Nanobody swaps against an Arm DNA-binding domain-containing protein

Target, an Arm DNA-binding domain-containing protein: MKSTYRVLFYIRKTRPNKDGLVTIAIRITIDGESIEFNPKLFVNPLIWNPIGRAEGRTKEAKEINDALDKIRSDLKNHYQEIYERDGFVTPEKLRDAYLGLDIQKLPYC

Starting nanobody, numbered sequentially along the chain: QVQLQESGGGLVQAGGSLRLSCAASGSISRTSATTWYRQAPGKQREWVATMFLNILRQYASSVEGRFTLSRDNAKNTVYLQMNSLKPEDTAVYYCNLFQKLRDYWGQGTQVTVSS

Here is the predicted structure of the unmutated complex.
């Protein structure tokens, strides 16, 4: 059986800010377990496609999708590193590695 | 833990330019978001601009086309270049850094645009 790994970008039902923007949330799902977090990334909901992309050929859409692609790539790299180290990956461990929350103190002496 | 220091404010005539700096006392995470807010006397603090992942730069409609974000990672500093300044841009400008699920705030820098 293969491990499953999925990342979803979605907008939350929140009040738009003064410029009509809403936040994008990240859901990581690994083997049926999920975690969600808010990277404080914003998008115009009118261009948001529920598949997890901004639509259109505008600079705004391109920059949002470039940021999403970077996040997806970084998460995948952390997933692979954790899997090679530990033999399994949890969503919380992946989130923490991506956010730098699991960095140990490494004083050089 | 991380301390922020804004600088570069001052008095300028309408149509002029200023460059604000937000210097962090420690490393800025690659997964951080840096945001500028401003607050004029008697008004609510308003969002001005956000830099996300050094890739996406978003601006309030009131400043788009006039303000530009940039970052110098070696100096752990984010900049806000403000061109074509208007009297309504007069405010205290605050830098916010969101990283590692925490918000860090500077004390602000005054920008005054005279007509």
């Amino acid at each position: 059986m293969k491990s499953t790994y999925r990342v979803l970008f979605y907008i939350r039902k929140t009040r738009p800010n003064k410029d009509g923007l809403v936040t994008i949330a990240i859901r990581i799902t690994i083997d049926g377990e999920s975690i969600e977090f808010n990277p404080k990334l914003f998008v115009n909901p009118l261009i948001w496609n529920p598949i997890g992309r901004a639509e259109g050929r505008t600079k705004e859409a391109k920059e949002i999708n470039d940021a999403l692609d970077k996040i997806r790539s970084d998460l995948k790299n952390h997933y692979q590193e954790i899997y090679e180290r530990d033999g399994f990956v949890t969503p919380e461990k992946l989130r923490d590695a991506y956010l730098g929350l699991d960095i140990q103190k490494l004083p050089y002496c | 833990q991380v301390q922020l220091q804004e600088s570069g404010g001052g008095l300028v005539q309408a149509g002029g330019s200023l460059r604000l700096s937000c210097a962090a006392s420690g490393s800025i995470s690659r997964t951080s978001a840096t945001t500028w807010y401003r607050q004029a006397p008697g008004k609510q603090r308003e969002w001005v601009a956000t830099m996300f992942l050094n890739i996406l730069r978003q601006y309030a409609s009131s400043v788009e086309g006039r303000f530009t974000l940039s970052r110098d990672n070696a100096k752990n500093t984010v900049y806000l270049q403000m061109n074509s300044l208007k009297p309504e841009d007069t405010a205290v400008y605050y830098c916010n850094l969101f990283q590692k699920l925490r918000d860090y705030w500077g004390q602000g820098t005054q920008v005054t645009v005279s007509s």

All structures and binding changes here were predicted by a computational model, and none was measured.

1. Entry note: the Phe52Ile, Lys100Arg variant was predicted to bind more tightly than the starting nanobody. In CDR2, Phe52 had rested against target Pro39, Lys40, Leu41, Ala67 and Ile71; the smaller isoleucine kept only Lys40 and Leu41. In CDR3, Arg100 retained the contact with target Leu101 and added a hydrogen bond to the backbone of target Gly100, a bond that suits arginine's guanidinium group. Binder Asp103 lost its salt bridge to target Lys40. Neither swap could be credited alone, and both entered the parent sequence, the best design so far.

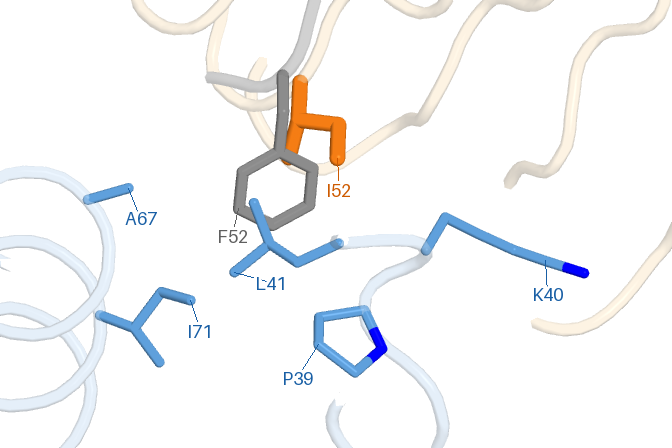
Phe52Ile, old side chain gray and new orange, with target Pro39, Lys40, Leu41, Ala67 and Ile71 in blue. These views use one predicted model apiece and draw its polar contacts as dashes; the text goes by what most predictions agree on, which may be fewer bonds.

2. Carrying Thr50Tyr and Leu53Phe in CDR2, the binder was severely impaired in predicted binding relative to the parent sequence. Thr50 had grazed target Lys40 and Phe42, while Leu53 had leaned on the helical target residues Ala67 and Ile71. The added rings may have crowded the interface, but no reliable complex emerged to show this. Both were dropped.

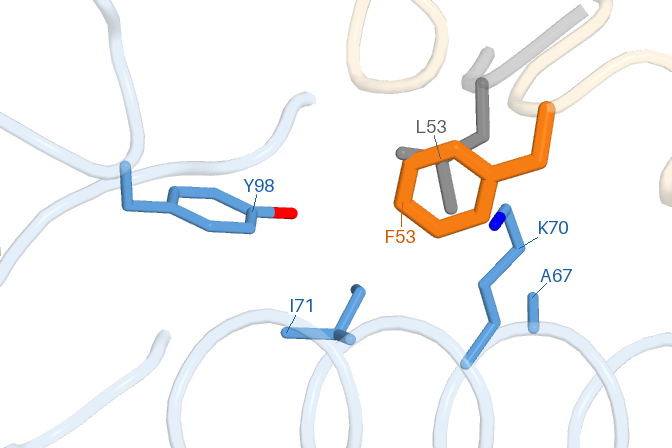
Leu53Phe beside target Ala67, Lys70, Ile71 and Tyr98.

3. The binder with Thr31Asn and Tyr59Arg was expected to bind far less avidly than the parent sequence. Thr31 in CDR1 had sat against target Tyr98, and Tyr59 in CDR2 had just reached target Asp19. The variant could not be placed confidently and was discarded. Asparagine lacks threonine's methyl group, which may matter against an aromatic ring.

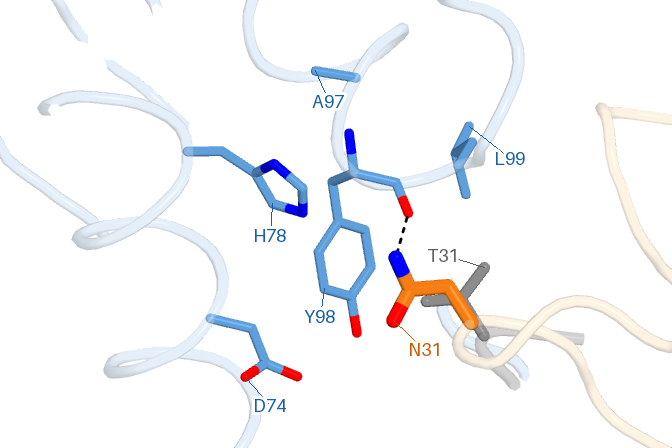
Thr31Asn with target Asp74, His78, Tyr98 and Leu99.

4. Re: Thr34Leu, modelled binding was tighter, and the swap joined the parent sequence. Neither side chain at this CDR1 position touched the target consistently. Elsewhere, binder Ile55 gained contact with target Ala67, while binder Leu53 left Ala67 and Ile71. These contacts did not explain the gain; leucine may have acted indirectly by adjusting the binder's loops.

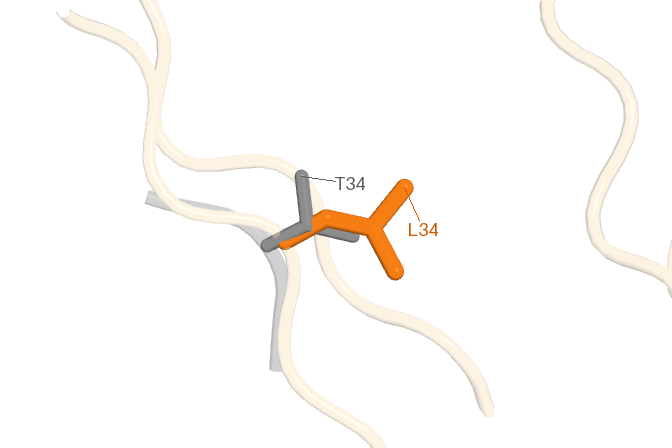
Thr34Leu, with no target residue near enough to draw.

5. The predicted outcome of Thr50Asp with Phe98Val was a large loss of binding. Phe98 in CDR3 had lain against target Lys40, which Thr50 only brushed. Valine may have been too short to cover the lysine's hydrocarbon stem, and offering a negative charge nearby did not rescue the pair. The bound geometry was uncertain, and the parent sequence stood.

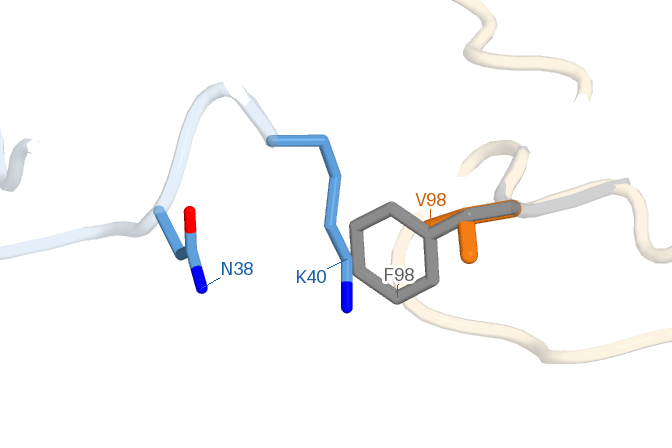
Phe98Val laid onto the earlier design's pose, with target Asn38 and Lys40.

6. Scoring Thr50Tyr with Ile55Val suggested much poorer binding. Ile55 in CDR2 had contacted target Ala67 and Lys70, and valine shortened it by a carbon. No dependable arrangement was found, and neither swap was kept. Sharing Thr50Tyr with round 2 cast suspicion on a bulky ring near target Lys40 and Phe42, without isolating it.

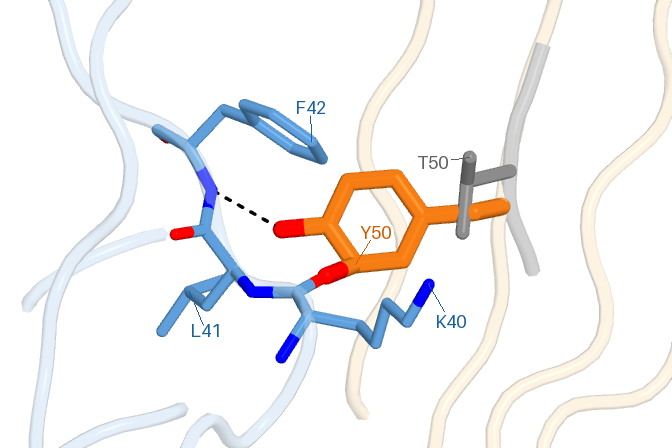
Thr50Tyr near target Lys40, Leu41 and Phe42.

7. Entry note: the Thr50Val, Leu56Arg variant was computed to bind far less tightly than the parent sequence. Leu56 in CDR2 had nestled against target Leu41, Glu63 and Ala67. A long, charged arginine may have fitted this partly nonpolar patch badly despite the glutamate, while valine removed the hydroxyl at binder position 50. Without a trustworthy complex the cause stayed open, and the pair was set aside.

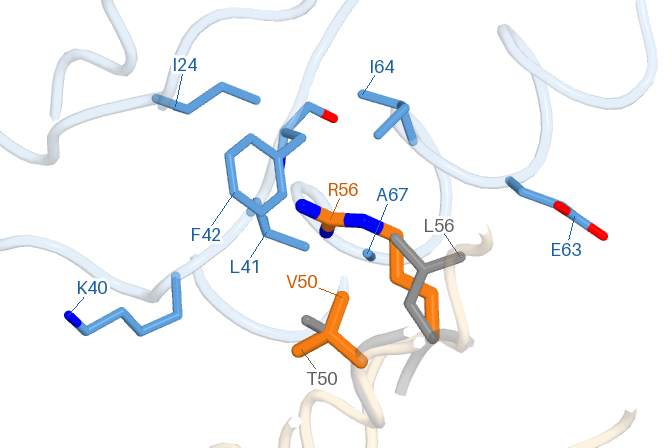
Leu56Arg and Thr50Val overlaid on the earlier design's pose, with target Lys40, Leu41, Phe42, Glu63 and Ala67.

8. Carrying Arg30Gln and Gln58Asn, the binder fell far below the parent sequence in predicted binding. Arg30 in CDR1 had formed a salt bridge with target Asp74. Gln58 in CDR2 had rested on target Phe42 and hydrogen-bonded to its backbone. Losing the charge of one or the reach of the other could explain the result, although the variant's placement was unresolved. Neither swap was retained.

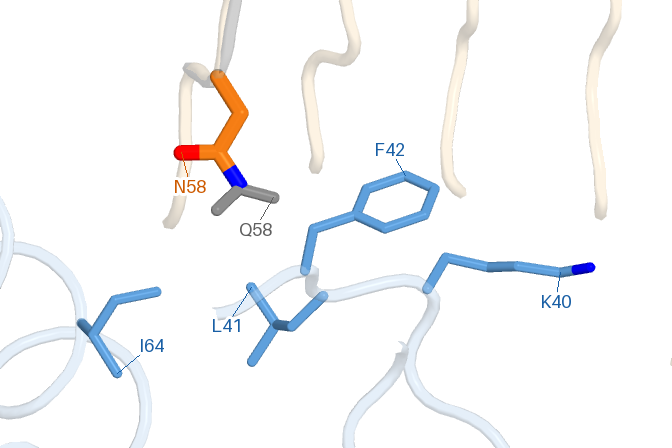
Gln58Asn superimposed on the earlier design's pose, with target Lys40, Leu41, Phe42 and Ile64.

9. The binder with Ser29Tyr and Thr31Ile was expected to bind much less avidly than the parent sequence. Ser29 had skimmed target Leu99, next to the target Tyr98 that Thr31 contacted. Both CDR1 side chains grew, perhaps beyond the room available on this helix. The model gave no convincing complex, and both swaps were dropped.

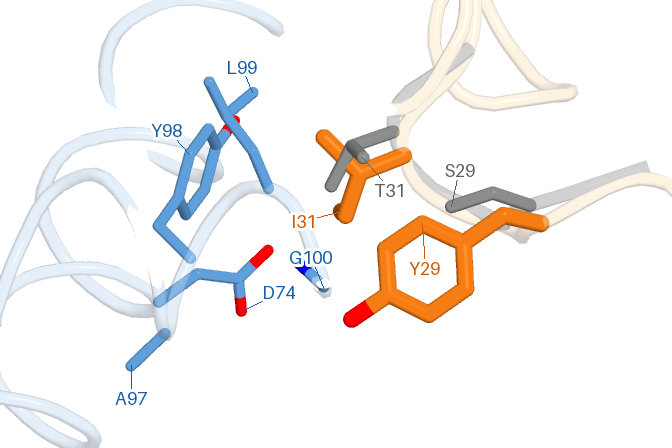
Thr31Ile and Ser29Tyr with target Asp74, Tyr98, Leu99 and Gly100.

10. Re: Phe98Leu with Leu101Ile in CDR3, predicted binding was far looser. Binder Leu101 had fitted against target Arg95, Leu99 and Leu101, and isoleucine, branching nearer the backbone, may have matched that surface poorly. Phe98Leu also removed the ring beside target Lys40. New contacts could not be assigned reliably, and the parent sequence was unchanged.

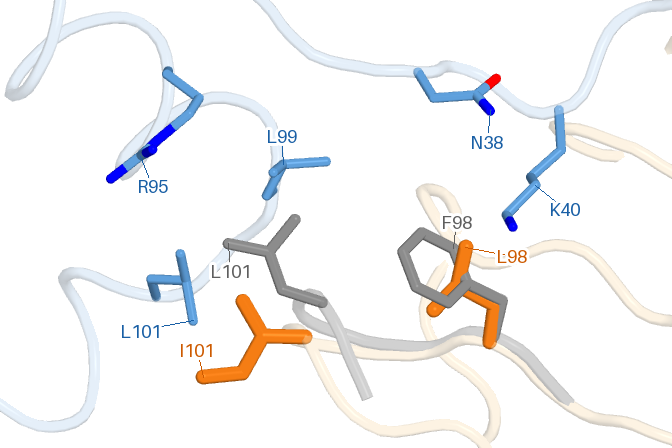
Leu101Ile and Phe98Leu laid onto the earlier design's pose, with target Lys40, Arg95, Leu99 and Leu101.

11. The computed outcome of Leu56Phe with Phe98Lys was a steep loss of binding. Phenylalanine may have overfilled the space by target Leu41 and Ala67, while lysine would put a like charge beside target Lys40. Both explanations remained inferences, since the model settled on no clear binding mode. The pair was discarded.

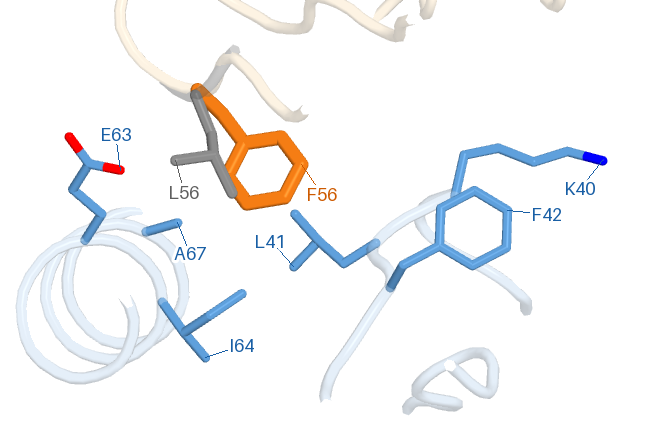
Leu56Phe overlaid on the earlier design's pose, with target Leu41, Glu63, Ile64 and Ala67.

12. Scoring Thr31Ala with Arg100Gly suggested far poorer binding. Alanine offered less surface to target Tyr98. Glycine removed the side chain that had engaged target Gly100 and Leu101, and may also have loosened CDR3. The variant could not be positioned with confidence and was not carried forward.

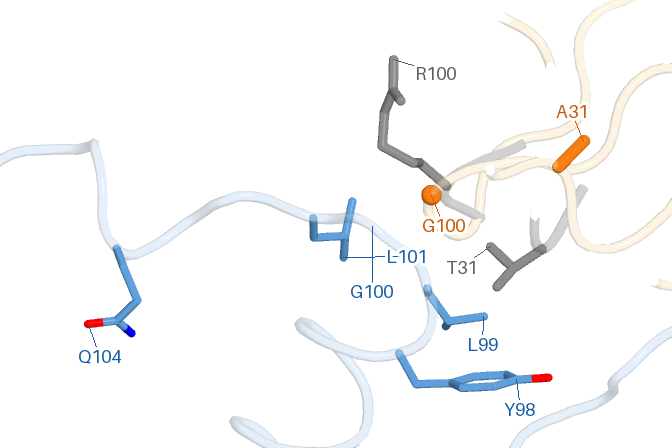
Arg100Gly and Thr31Ala with target Tyr98, Leu99, Gly100, Leu101 and Gln104.

13. Entry note: the Asn54Asp, Phe98Tyr variant was predicted to bind more tightly than the parent sequence, and replaced it. Binder Tyr98 kept an aromatic ring against target Lys40 and added a hydroxyl. Asn54 in CDR2 had grazed target Lys70, whereas Asp54 made no lasting contact. Longer-range attraction to that lysine was possible, but the contacts did not account for the gain.

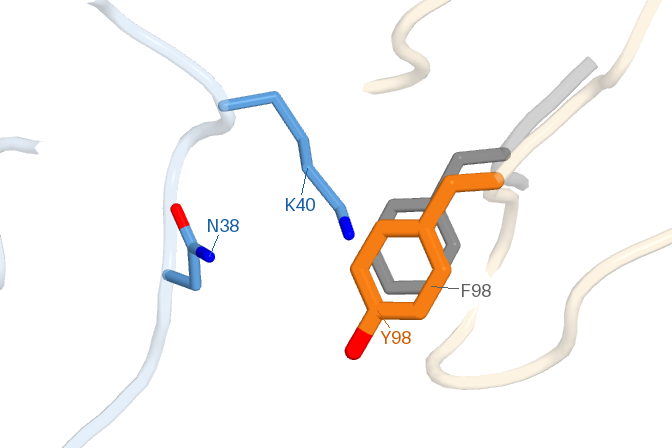
Phe98Tyr beside target Asn38 and Lys40.

14. Carrying Ile52Phe alone, the binder was greatly impaired in modelled binding relative to the parent sequence. Ile52 had touched target Leu41; the restored ring also reached Pro39 and Ile71, and binder Asp103 regained its salt bridge to target Lys40. However, binder Ala33 lost target Lys40, and framework Trp47 lost target Phe42. The ring may have shifted the binder's seating at a cost that outweighed its added contacts. Ile52 stayed.

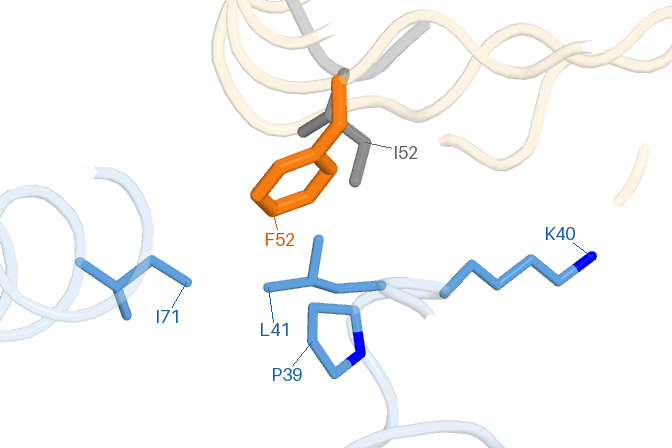
Ile52Phe with target Pro39, Lys40, Leu41 and Ile71.

15. The binder with Ile55Tyr and Leu56Val was expected to bind more avidly than the parent sequence, and both swaps were adopted. Where Ile55 and Leu56 had made close contacts, Tyr55 only brushed target Asp66, Ala67 and Lys70, and Val56 hardly reached target Leu41 and Ala67. Binder Leu53, however, returned to target Ala67 and Ile71. The pair may have let CDR2 settle better along that helix.

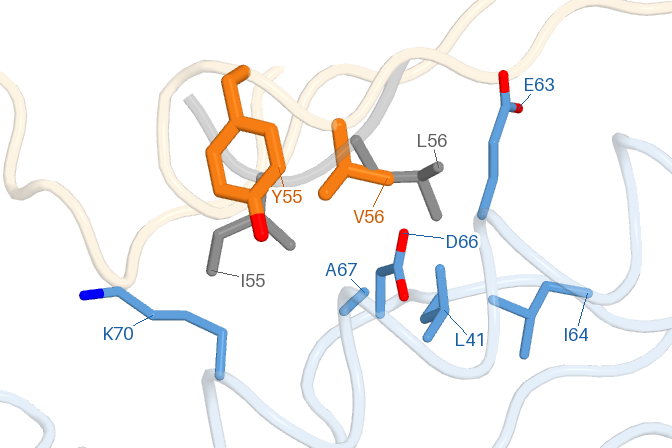
Leu56Val and Ile55Tyr with target Leu41, Glu63, Asp66, Ala67 and Lys70.

16. Re: Arg30Asn with Val56Ile, predicted binding was looser than for the parent sequence. Asn30 made no sustained contact, giving up the salt bridge to target Asp74 while removing a like charge near target Lys70. Ile56 pressed closer to target Ala67, and binder Tyr55 to Lys70. The lost bridge plausibly outweighed these gains, though the swaps were not separated. Neither was kept.

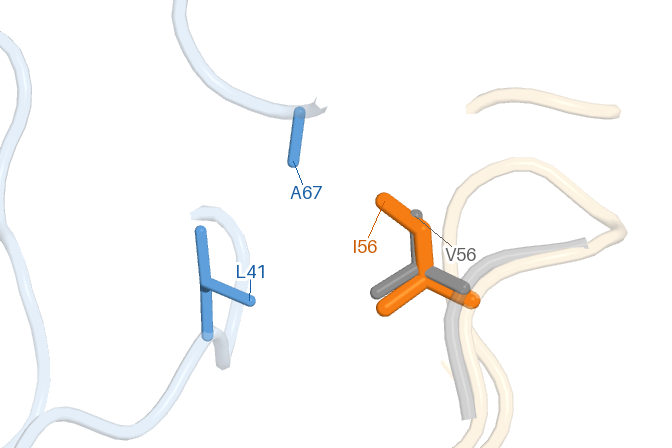
Val56Ile beside target Leu41 and Ala67.

The best design came from round 15 and was predicted to bind far better than the start, with a confidently modelled interface. It carried Thr34Leu, Phe52Ile, Asn54Asp, Ile55Tyr, Leu56Val, Phe98Tyr and Lys100Arg.

Final sequence: QVQLQESGGGLVQAGGSLRLSCAASGSISRTSALTWYRQAPGKQREWVATMILDYVRQYASSVEGRFTLSRDNAKNTVYLQMNSLKPEDTAVYYCNLYQRLRDYWGQGTQVTVSS

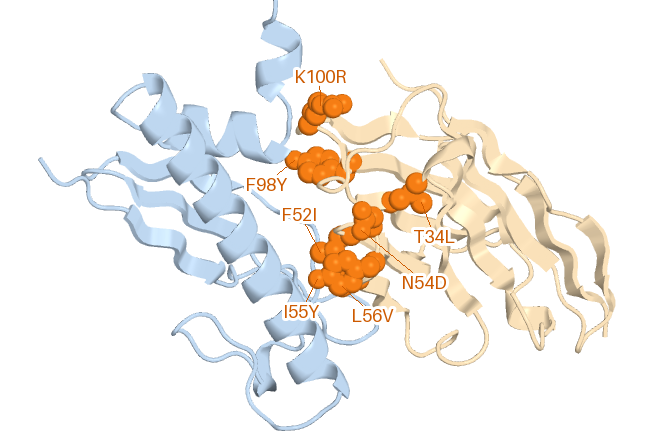
The final complex, target pale blue and binder pale orange, with side chains that differ from the start as orange spheres.

Along the target's Lys40 to Phe42 loop, the predictions favored isoleucine over phenylalanine at binder position 52, an aromatic ring at 98, and Gln58 reaching the backbone. Binder Ala33 and Trp47 also lay against this loop, and binder Ser61 hydrogen-bonded to target Asp19, but these were never varied. On the target's helices, the favored design set nonpolar Leu53 against Ala67, Lys70 and Ile71, positive Arg30 against Asp74, and compact Thr31 against Tyr98. In CDR3, Arg100 bonded to the backbone of target Gly100, and binder Leu101 covered target Arg95, Leu99 and Leu101. Leucine at binder position 34 helped without steady contact.

The predictions argued against replacing binder Thr50 or Thr31, removing the charge at 30 or the ring at 98, and placing arginine or phenylalanine at 56. Those cautions rested on paired swaps; only the preferences for Leu34 and Ile52 were isolated.